# Reading a Binder Interface One Mutation at a Time: DUF4304 Domain-Containing Protein

The target is a DUF4304 domain-containing protein from Chloroflexota.

Target sequence: MKKANFERLIKKTFLSLETKFGFKKIKTEYHSGGVIVCFQNPTTEVILNYEIGEFPWVTIADINNPEIDRTSLDWLLVELGERKTPTTDEVFLPARMDDAQLEVELQKRSAQLLRFGADFLKGDFTLLPKLQKRAEDYLAECKKIADRYTIKS

Starting minibinder sequence: MIEIIDTDEGRILEIRLVDENGKVLAAQKVSRDFILEEFDLSEEELKEFLGEELPVGLSEILDLLAAGESPDRVLFFAIAKIIKYLKKKKEKR

Computed backbone of the complex, before any changes:
Amino acid sequence: MKKANFERLIKKTFLSLETKFGFKKIKTEYHSGGVIVCFQNPTTEVILNYEIGEFPWVTIADINNPEIDRTSLDWLLVELGERKTPTTDEVFLPARMDDAQLEVELQKRSAQLLRFGADFLKGDFTLLPKLQKRAEDYLAECKKIADRYTIKS
Amino acid sequence: MIEIIDTDEGRILEIRLVDENGKVLAAQKVSRDFILEEFDLSEEELKEFLGEELPVGLSEILDLLAAGESPDRVLFFAIAKIIKYLKKKKEKR
């Protein structure tokens, strides 16, 4: 997708963050394989990470407590029972979205963020430590899986 | 990005996490023979699977690194996803 078309899509798709929750887009950073878009209000940062042809990745951070790592929208959905497994446990093959598929997926992510992430968007991070614990436990499980095949030195 | 190098007479797969400039941030050696045995794969089948697009999203890798995860932990995550991918591919056969 051309940069100008992507910028229009992001502005349209995430307008409600700005109008309903006081967010501003503070950064758009392009790299060779994708783009990072950051939105902030006084309490919350929302980060969209998109690598071309892959699934758009949305994370949420408490900017007033940076000692606590950010979490993904997927971990929030799992905690709330809206998703059985995290996206990281799925295989998205083929993951080559065309522009229309990307638009649909971004709209879905925005709607999920507004509906299920509203507490975070308002600065209520009560659930954040629990979501980080889930993510940490998942990374530990990944290490156990990898260790089975790793040649010890 | 994730690179896989088949080395040492084909007995070892070296899986590397590399940055935009090709600098190796982390590397792990995995037993090719154990993978072939565990998943009941021929060398040709494994080469075919590894020649496809790997199921490790670069967005997710970059997010983990930006969150301060060590390159070694990110690489373990990537290896685990590759193993899960091989399991799913075998099940579909």
């Amino acid at each position: 997708m051309k940069k100008a078309n992507f910028e229009r899509l992001i502005k349209k798709t995430f307008l409600s963050l700005e109008t309903k929750f006081g967010f501003k887009k503070i950064k758009t950073e392009y790299h060779s394989g994708g783009v990072i878009v950051c939105f902030q209000n006084p309490t919350t940062e929302v980060i969209l990470n998109y690598e071309i042809g892959e699934f758009p990745w949305v994370t949420i951070a408490d900017i007033n407590n940076p000692e606590i790592d950010r979490t993904s929208l997927d971990w929030l959905l799992v905690e709330l029972g809206e998703r059985k497994t995290p996206t990281t446990d799925e295989v998205f093959l083929p993951a080559r979205m065309d522009d229309a598929q990307l638009e649909v997926e971004l709209q879905k992510r925005s709607a999920q963020l507004l509906r299920f992430g509203a507490d975070f968007l308002k600065g209520d991070f009560t659930l954040l430590p629990k979501l980080q614990k889930r993510a940490e436990d998942y990374l530990a499980e990944c290490k156990k899986i990898a260790d089975r095949y790793t040649i010890k030195s | 990005m994730i690179e896989i190098i088949d080395t040492d007479e084909g007995r070892i797969l070296e899986i590397r996490l590399v940055d935009e400039n090709g600098k190796v941030l982390a590397a792990q050696k995995v037993s090719r023979d154990f993978i072939l045995e565990e998943f009941d794969l021929s060398e040709e089948e494994l080469k075919e699977f590894l020649g496809e697009e790997l199921p490790v999203g670069l967005s997710e890798i970059l997010d983990l690194l930006a969150a301060g995860e060590s390159p070694d932990r990110v690489l373990f995550f990537a290896i685990a996803k590759i193993i899960k991918y091989l399991k799913k591919k075998k099940e579909k056969r």

The structures and binding effects described here are plausible, but all of them are computed and none has been measured.

## Trial 1: E60R

Does E60R, in the binder's helix 3, reduce the predicted affinity for the target? Yes, it is predicted to reduce it, so the starting design remains the parent sequence.

In the parent sequence, E60 rests against the target's W57 and T88. R60 makes no lasting contact in the model, and the whole binder settles into a shifted pose. Nearby, L58 loses its contact and backbone hydrogen bond with the target's E51 and E54, and S59 loses a hydrogen bond to the backbone of E51. The drop probably reflects this wider shift, though the contacts don't show what sets it off.

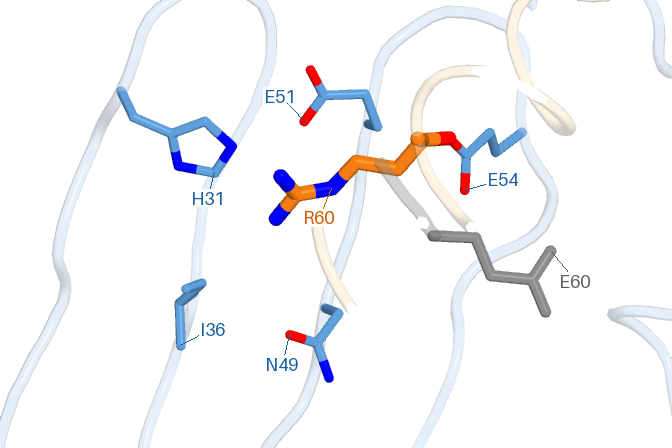
Close-up of E60R, with the old side chain in gray, the new one in orange and the target's H31, I36, N49, E51 and E54 in blue; the old binder is laid onto the new pose. Throughout, dashed lines are the polar contacts of just the one model drawn; the text follows the consensus of the predictions, so the two can differ.

## Trial 2: F76Y

How does F76Y, in helix 4, compare with the parent sequence in predicted affinity? It is expected to match it closely, and the parent sequence stays as it was.

F76 lies against the target's K143 and A146, and Y76 does the same. Elsewhere, the binder's L64 loses its contact with the target's L139. Tyrosine is also a large aromatic residue, which probably explains why so little changes here.

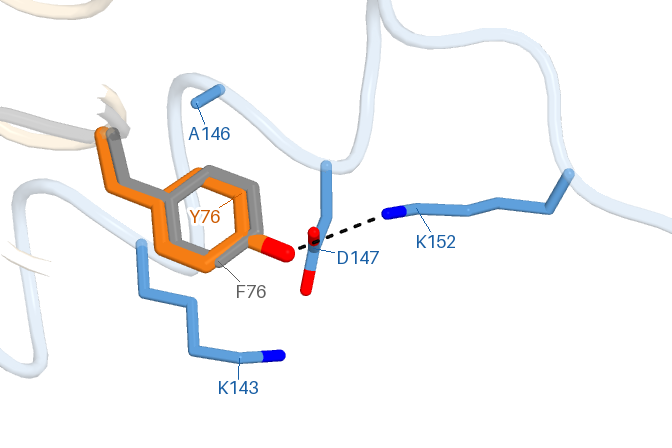
Close-up of F76Y with the target's K143, A146, D147 and K152.

## Trial 3: L58R

Would a binder carrying L58R, in helix 3, bind the target less well than the parent sequence? No, it is predicted to bind better, and L58R is carried forward.

L58 touches the target's E51 and makes a backbone hydrogen bond to E54. R58 keeps that hydrogen bond, reaches both glutamates and forms a salt bridge with E51. There are losses as well: K29 no longer touches the target's I151, E60 leaves T88, and K81 loses a hydrogen bond to the backbone of T88. The likely benefit is a positive charge placed beside acidic residues, where leucine offered none.

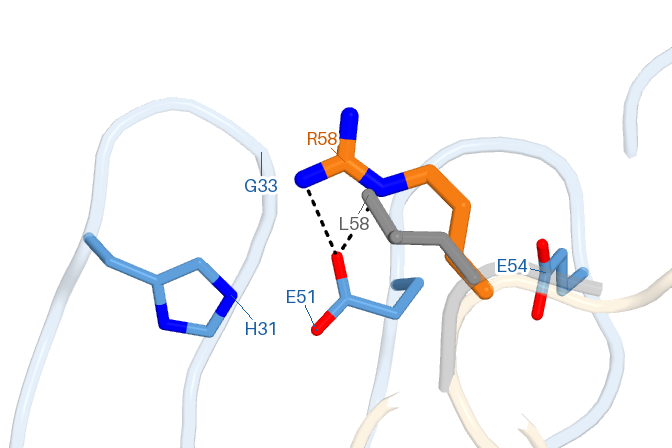
Close-up of L58R with the target's H31, G33, E51 and E54.

## Trial 4: L62R

Sort L62R, also in helix 3, into one of three bins: stronger binder, weaker binder or no change. The prediction is a stronger binder, so the parent sequence now carries L58R and L62R.

L62 rests against the target's E51. R62 forms a salt bridge with E51, hydrogen-bonds to H31 and lies against H31 and I36. Two other hydrogen bonds appear, from D63 to the target's T59 and from K81 to the backbone of T88. As at position 58, the gain probably comes from exchanging an uncharged side chain for a positive one near a glutamate.

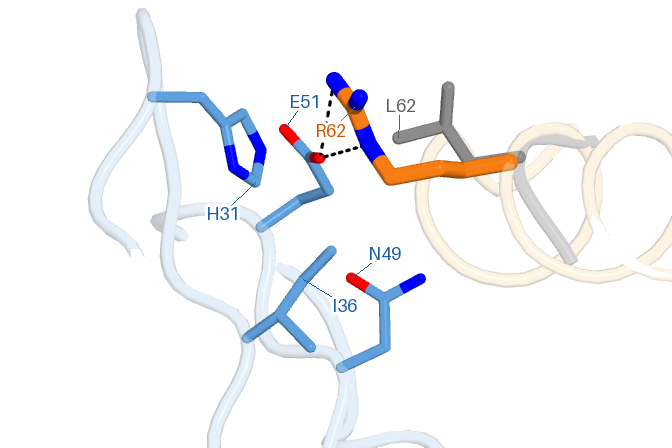
Close-up of L62R with the target's H31, I36, N49 and E51.

## Trial 5: S59D

Does S59D, in helix 3, weaken the predicted binding? Yes, and by a large margin. The parent sequence keeps its serine.

S59 hydrogen-bonds to the target's E54 through its side chain, and its backbone hydrogen-bonds to N49 and E54. D59 still touches E51, E54 and W57, but those hydrogen bonds are gone and its negative charge sits close to E54's. The neighboring R58 also loses its contacts with E51 and its backbone hydrogen bond to E54. Repulsion between like charges is the likeliest cause.

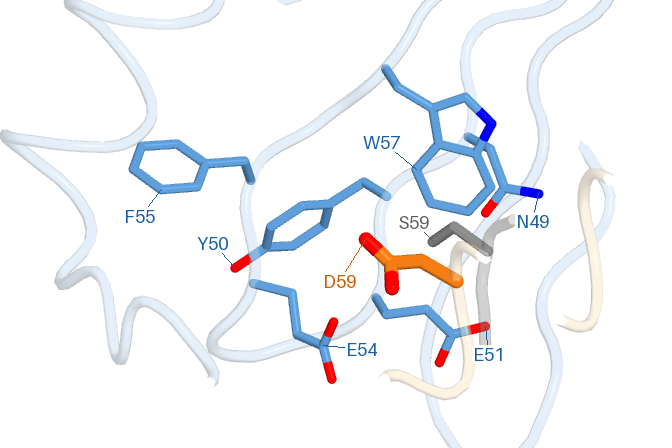
Close-up of S59D with the target's N49, Y50, E51, E54, F55 and W57.

## Trial 6: I83P

Does I83P, in helix 4, reduce the binder's predicted affinity? Yes, it is predicted to reduce it greatly, and the parent sequence is unchanged.

I83 nestles against the target's I145 and Y149, while P83 touches only Y149. R58 loses a salt bridge with E54, and K81 loses its hydrogen bond to the backbone of T88. Proline fits poorly within a helix, so a disturbed helix 4 is a reasonable explanation.

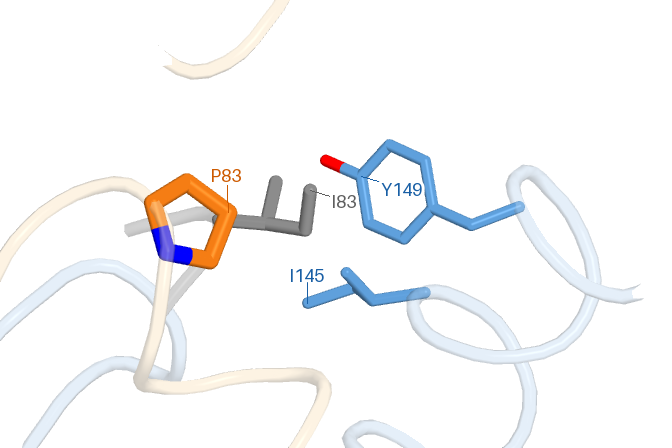
Close-up of I83P with the target's I145 and Y149.

## Trial 7: L64F

How does L64F, in helix 3, measure up to the parent sequence in predicted affinity? It is expected to fall short, so leucine stays.

L64 makes only marginal contact with the target's L139, whereas F64 rests firmly against it. Judged by that contact alone, the mutation might look helpful. The modelled contacts don't explain the loss.

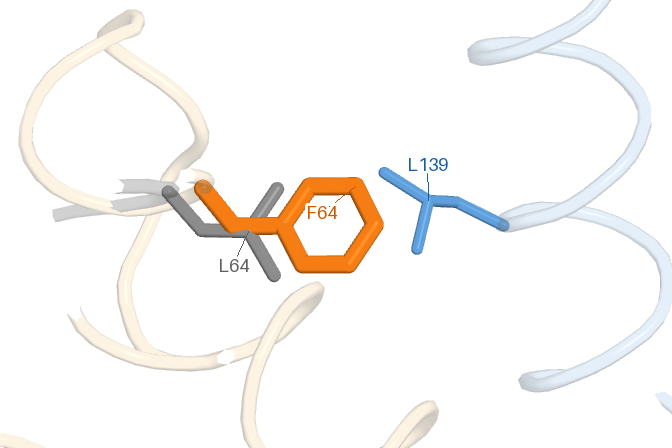
Close-up of L64F with the target's L139.

## Trial 8: E38L

Would the E38L variant, changed in helix 1, bind the target less well than the parent sequence? Yes, far less well according to the prediction, and E38 is kept.

E38 forms a salt bridge with the target's R148, and it touches and hydrogen-bonds to Y149. With L38, the model gives no dependable arrangement of the two proteins, so its new contacts can't be read. Leucine has no charge to pair with R148, which probably accounts for at least part of the damage.

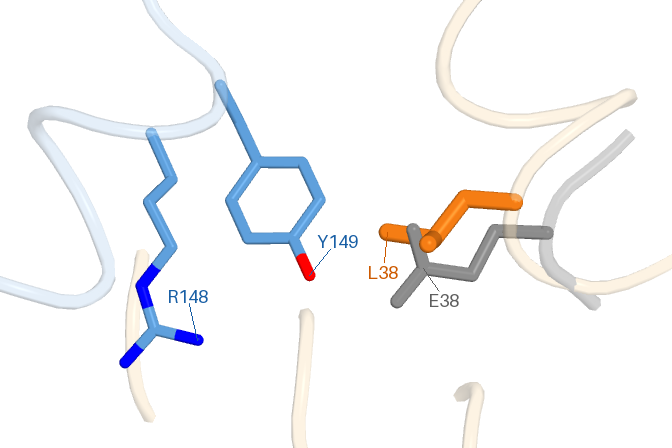
Close-up of E38L with the target's R148 and Y149.

## Trial 9: R58P

Into which bin does R58P fall: stronger binder, weaker binder or no change? It is predicted to be a much weaker binder, so R58 stays in the parent sequence.

R58 has salt bridges with the target's E51 and E54, as well as a backbone hydrogen bond to E54. P58 retains only a contact with E51, and R62 loses its hydrogen bond to H31. Losing the positive charge beside two glutamates probably contributes, though it may not account for so large a drop.

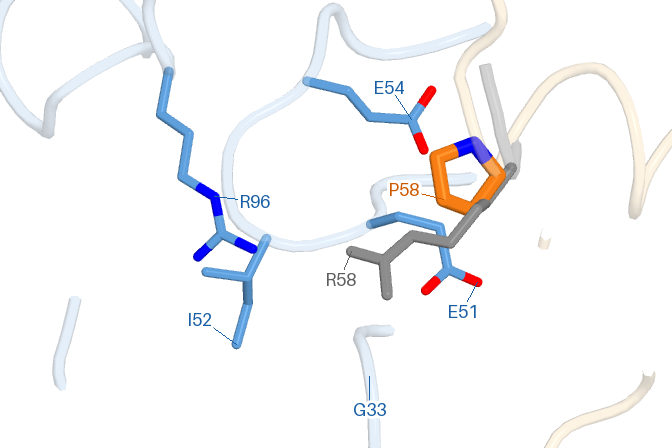
Close-up of R58P with the target's G33, E51, I52, E54 and R96.

## Trial 10: E60R

Does E60R weaken predicted binding when it is made in a parent sequence that already carries R58 and R62? No, it is predicted to strengthen it. The parent sequence now carries L58R, L62R and E60R.

This time R60 keeps E60's contacts with the target's W57 and T88 and adds a salt bridge with D74. Some other contacts are given up, including R58's salt bridge with E54 and a backbone hydrogen bond between S31 and Y149. Pairing opposite charges at D74 probably helps. The same mutation did worse in the starting design, so its value seems to depend on its surroundings, but these trials don't separate the roles of R58 and R62.

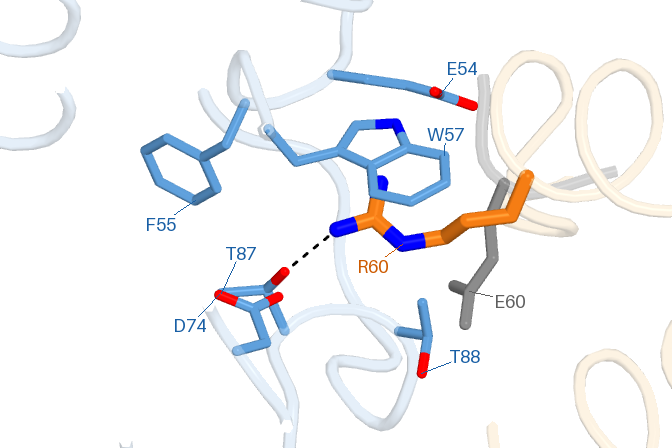
Close-up of E60R with the target's E54, F55, W57, D74, T87 and T88.

## Trial 11: R60D

Does R60D reduce the affinity predicted for the parent sequence? Yes, it is expected to lower it, and R60 is retained.

D60 still touches the target's W57 and T88 but loses the salt bridge with D74. Several contacts return elsewhere, among them R58's salt bridge with E54 and the backbone hydrogen bond between S31 and Y149, yet the prediction still falls. The probable reason is that aspartate puts a negative charge where the target already has one in D74.

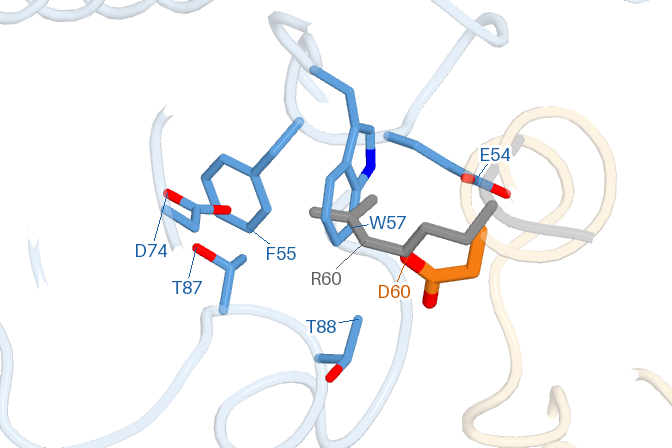
Close-up of R60D with the target's E54, F55, W57, D74, T87 and T88.

## Trial 12: F76V

How does F76V, in helix 4, compare with the parent sequence in predicted affinity? It is predicted to fall short, so phenylalanine stays.

F76 covers the target's K143 and A146, and V76 reaches only K143. V30, R58 and L64 each lose a contact too. Valine is smaller and not aromatic, so it probably fills this spot less well, which fits tyrosine's close match at the same position.

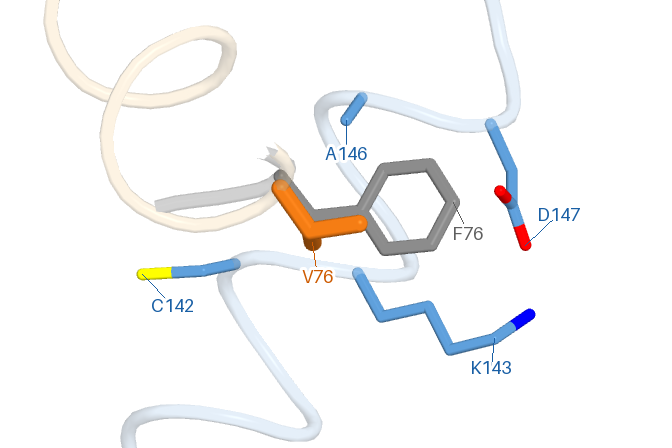
Close-up of F76V with the target's C142, K143, A146 and D147.

## Trial 13: K29E

Would K29E, in strand 3, leave the binder with less predicted affinity than the parent sequence? Yes, it is expected to bind less well, and K29 is kept.

K29 pairs backbone to backbone with the target's I151 and also rests against it. E29 does both as well. The side chain's charge is reversed, but the modelled contacts give no reason for the loss.

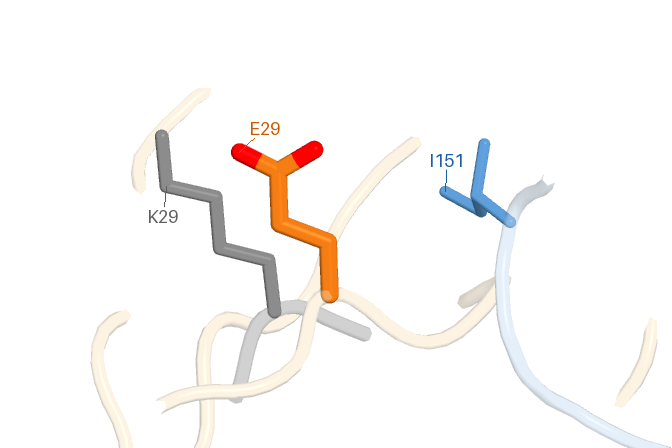
Close-up of K29E with the target's I151.

## Trial 14: R62E

Where does R62E belong: stronger binder, weaker binder or no change? The prediction is a weaker binder, and the parent sequence keeps R62.

R62 bonds to the target's H31 and forms a salt bridge with E51. E62 keeps no lasting contact, and R58 loses its own salt bridge with E51. New bonds elsewhere, including a salt bridge between K81 and the target's E54, don't make up the difference. A negative side chain is probably a poor neighbor for E51.

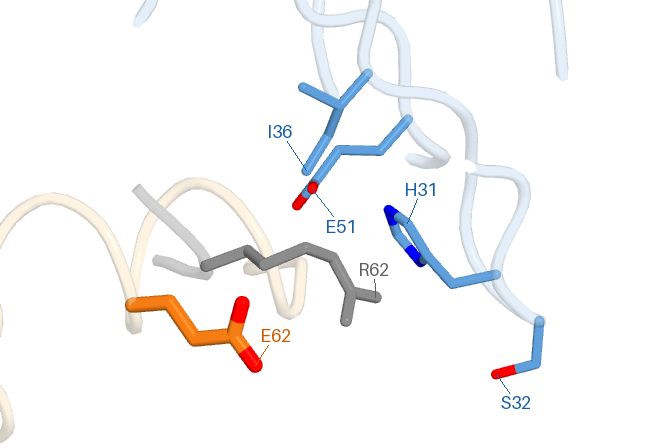
Close-up of R62E with the target's H31, S32, I36 and E51.

## Trial 15: L54F

Does L54F, in a binder loop, weaken predicted binding? Yes, it is predicted to, so L54 remains.

Neither L54 nor F54 has a lasting contact with the target, so the interface offers no explanation. A position can matter to the prediction without touching the partner.

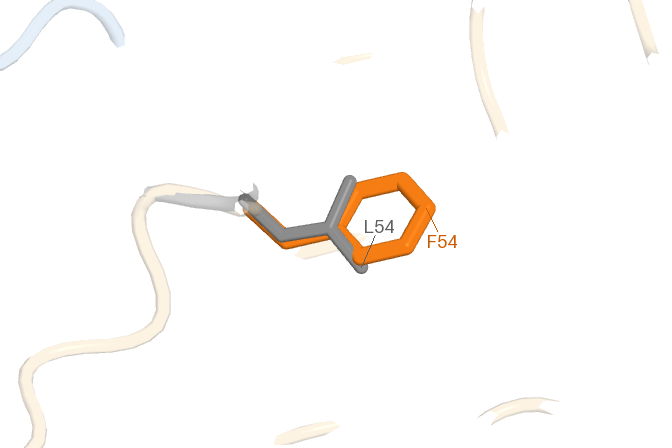
Close-up of L54F, where no target residue is close enough to be drawn.

## Trial 16: A80V

Does A80V, in helix 4, reduce the predicted affinity for the target? Yes, by a large margin, and the parent sequence keeps its alanine.

A80 and V80 both touch the target's C142 and I145. Farther away, R58 and S59 lose their backbone hydrogen bonds to E54, and S31 leaves I151. Valine is bulkier than alanine, so crowding at this point is a likely cause.

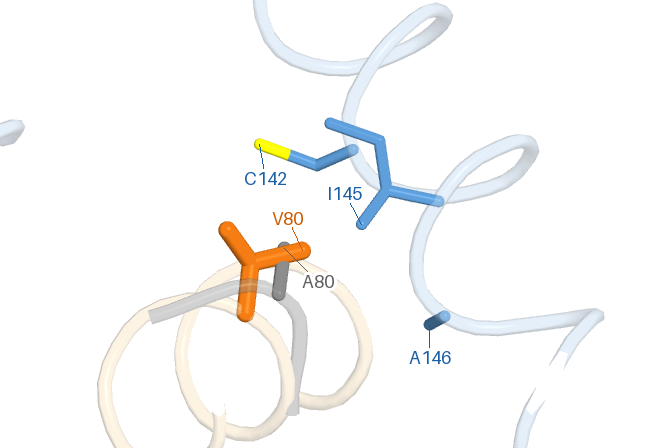
Close-up of A80V with the target's C142, I145 and A146.

## The final design

The best design overall is the starting sequence with L58R, L62R and E60R. It is predicted to bind far better than the start.

Final binder sequence: MIEIIDTDEGRILEIRLVDENGKVLAAQKVSRDFILEEFDLSEEELKEFLGEELPVGRSRIRDLLAAGESPDRVLFFAIAKIIKYLKKKKEKR

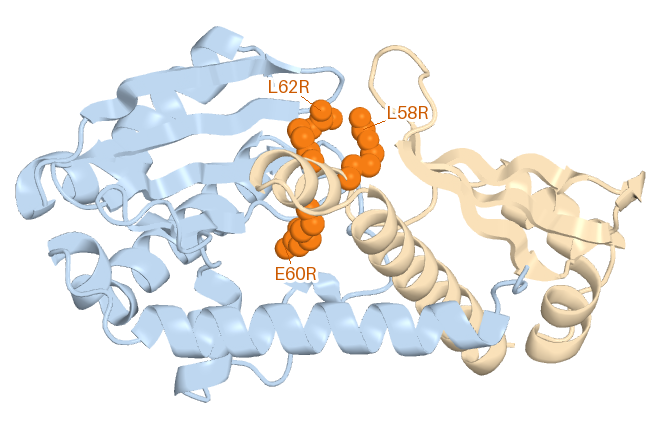
The whole final complex, with the target in pale blue, the binder in pale orange and the side chains that differ from the start shown as orange spheres.

## What this target wants from a binder

The predictions favor positive side chains on helix 3, facing the target's acidic patch. Arginine at 58 and 62 suits E51, and both leucine and a less suitable replacement do worse at each position. Arginine at 60 can pair with D74, but it is favored only in the sequence that already has R58 and R62. Between them, position 59 favors small, polar serine over aspartate, which sits too near E54.

On helix 1, E38 is worth keeping for R148 and Y149. On helix 4, position 76 favors a large aromatic residue against K143 and A146, position 80 favors small alanine beside C142 and I145, and position 83 favors isoleucine against I145 and Y149.

The things to avoid are negative charge near E51, E54 or D74, proline at 58 or 83, and added bulk at 80. The predictions also favor leaving K29, L54 and L64 alone, although the contacts don't reveal why.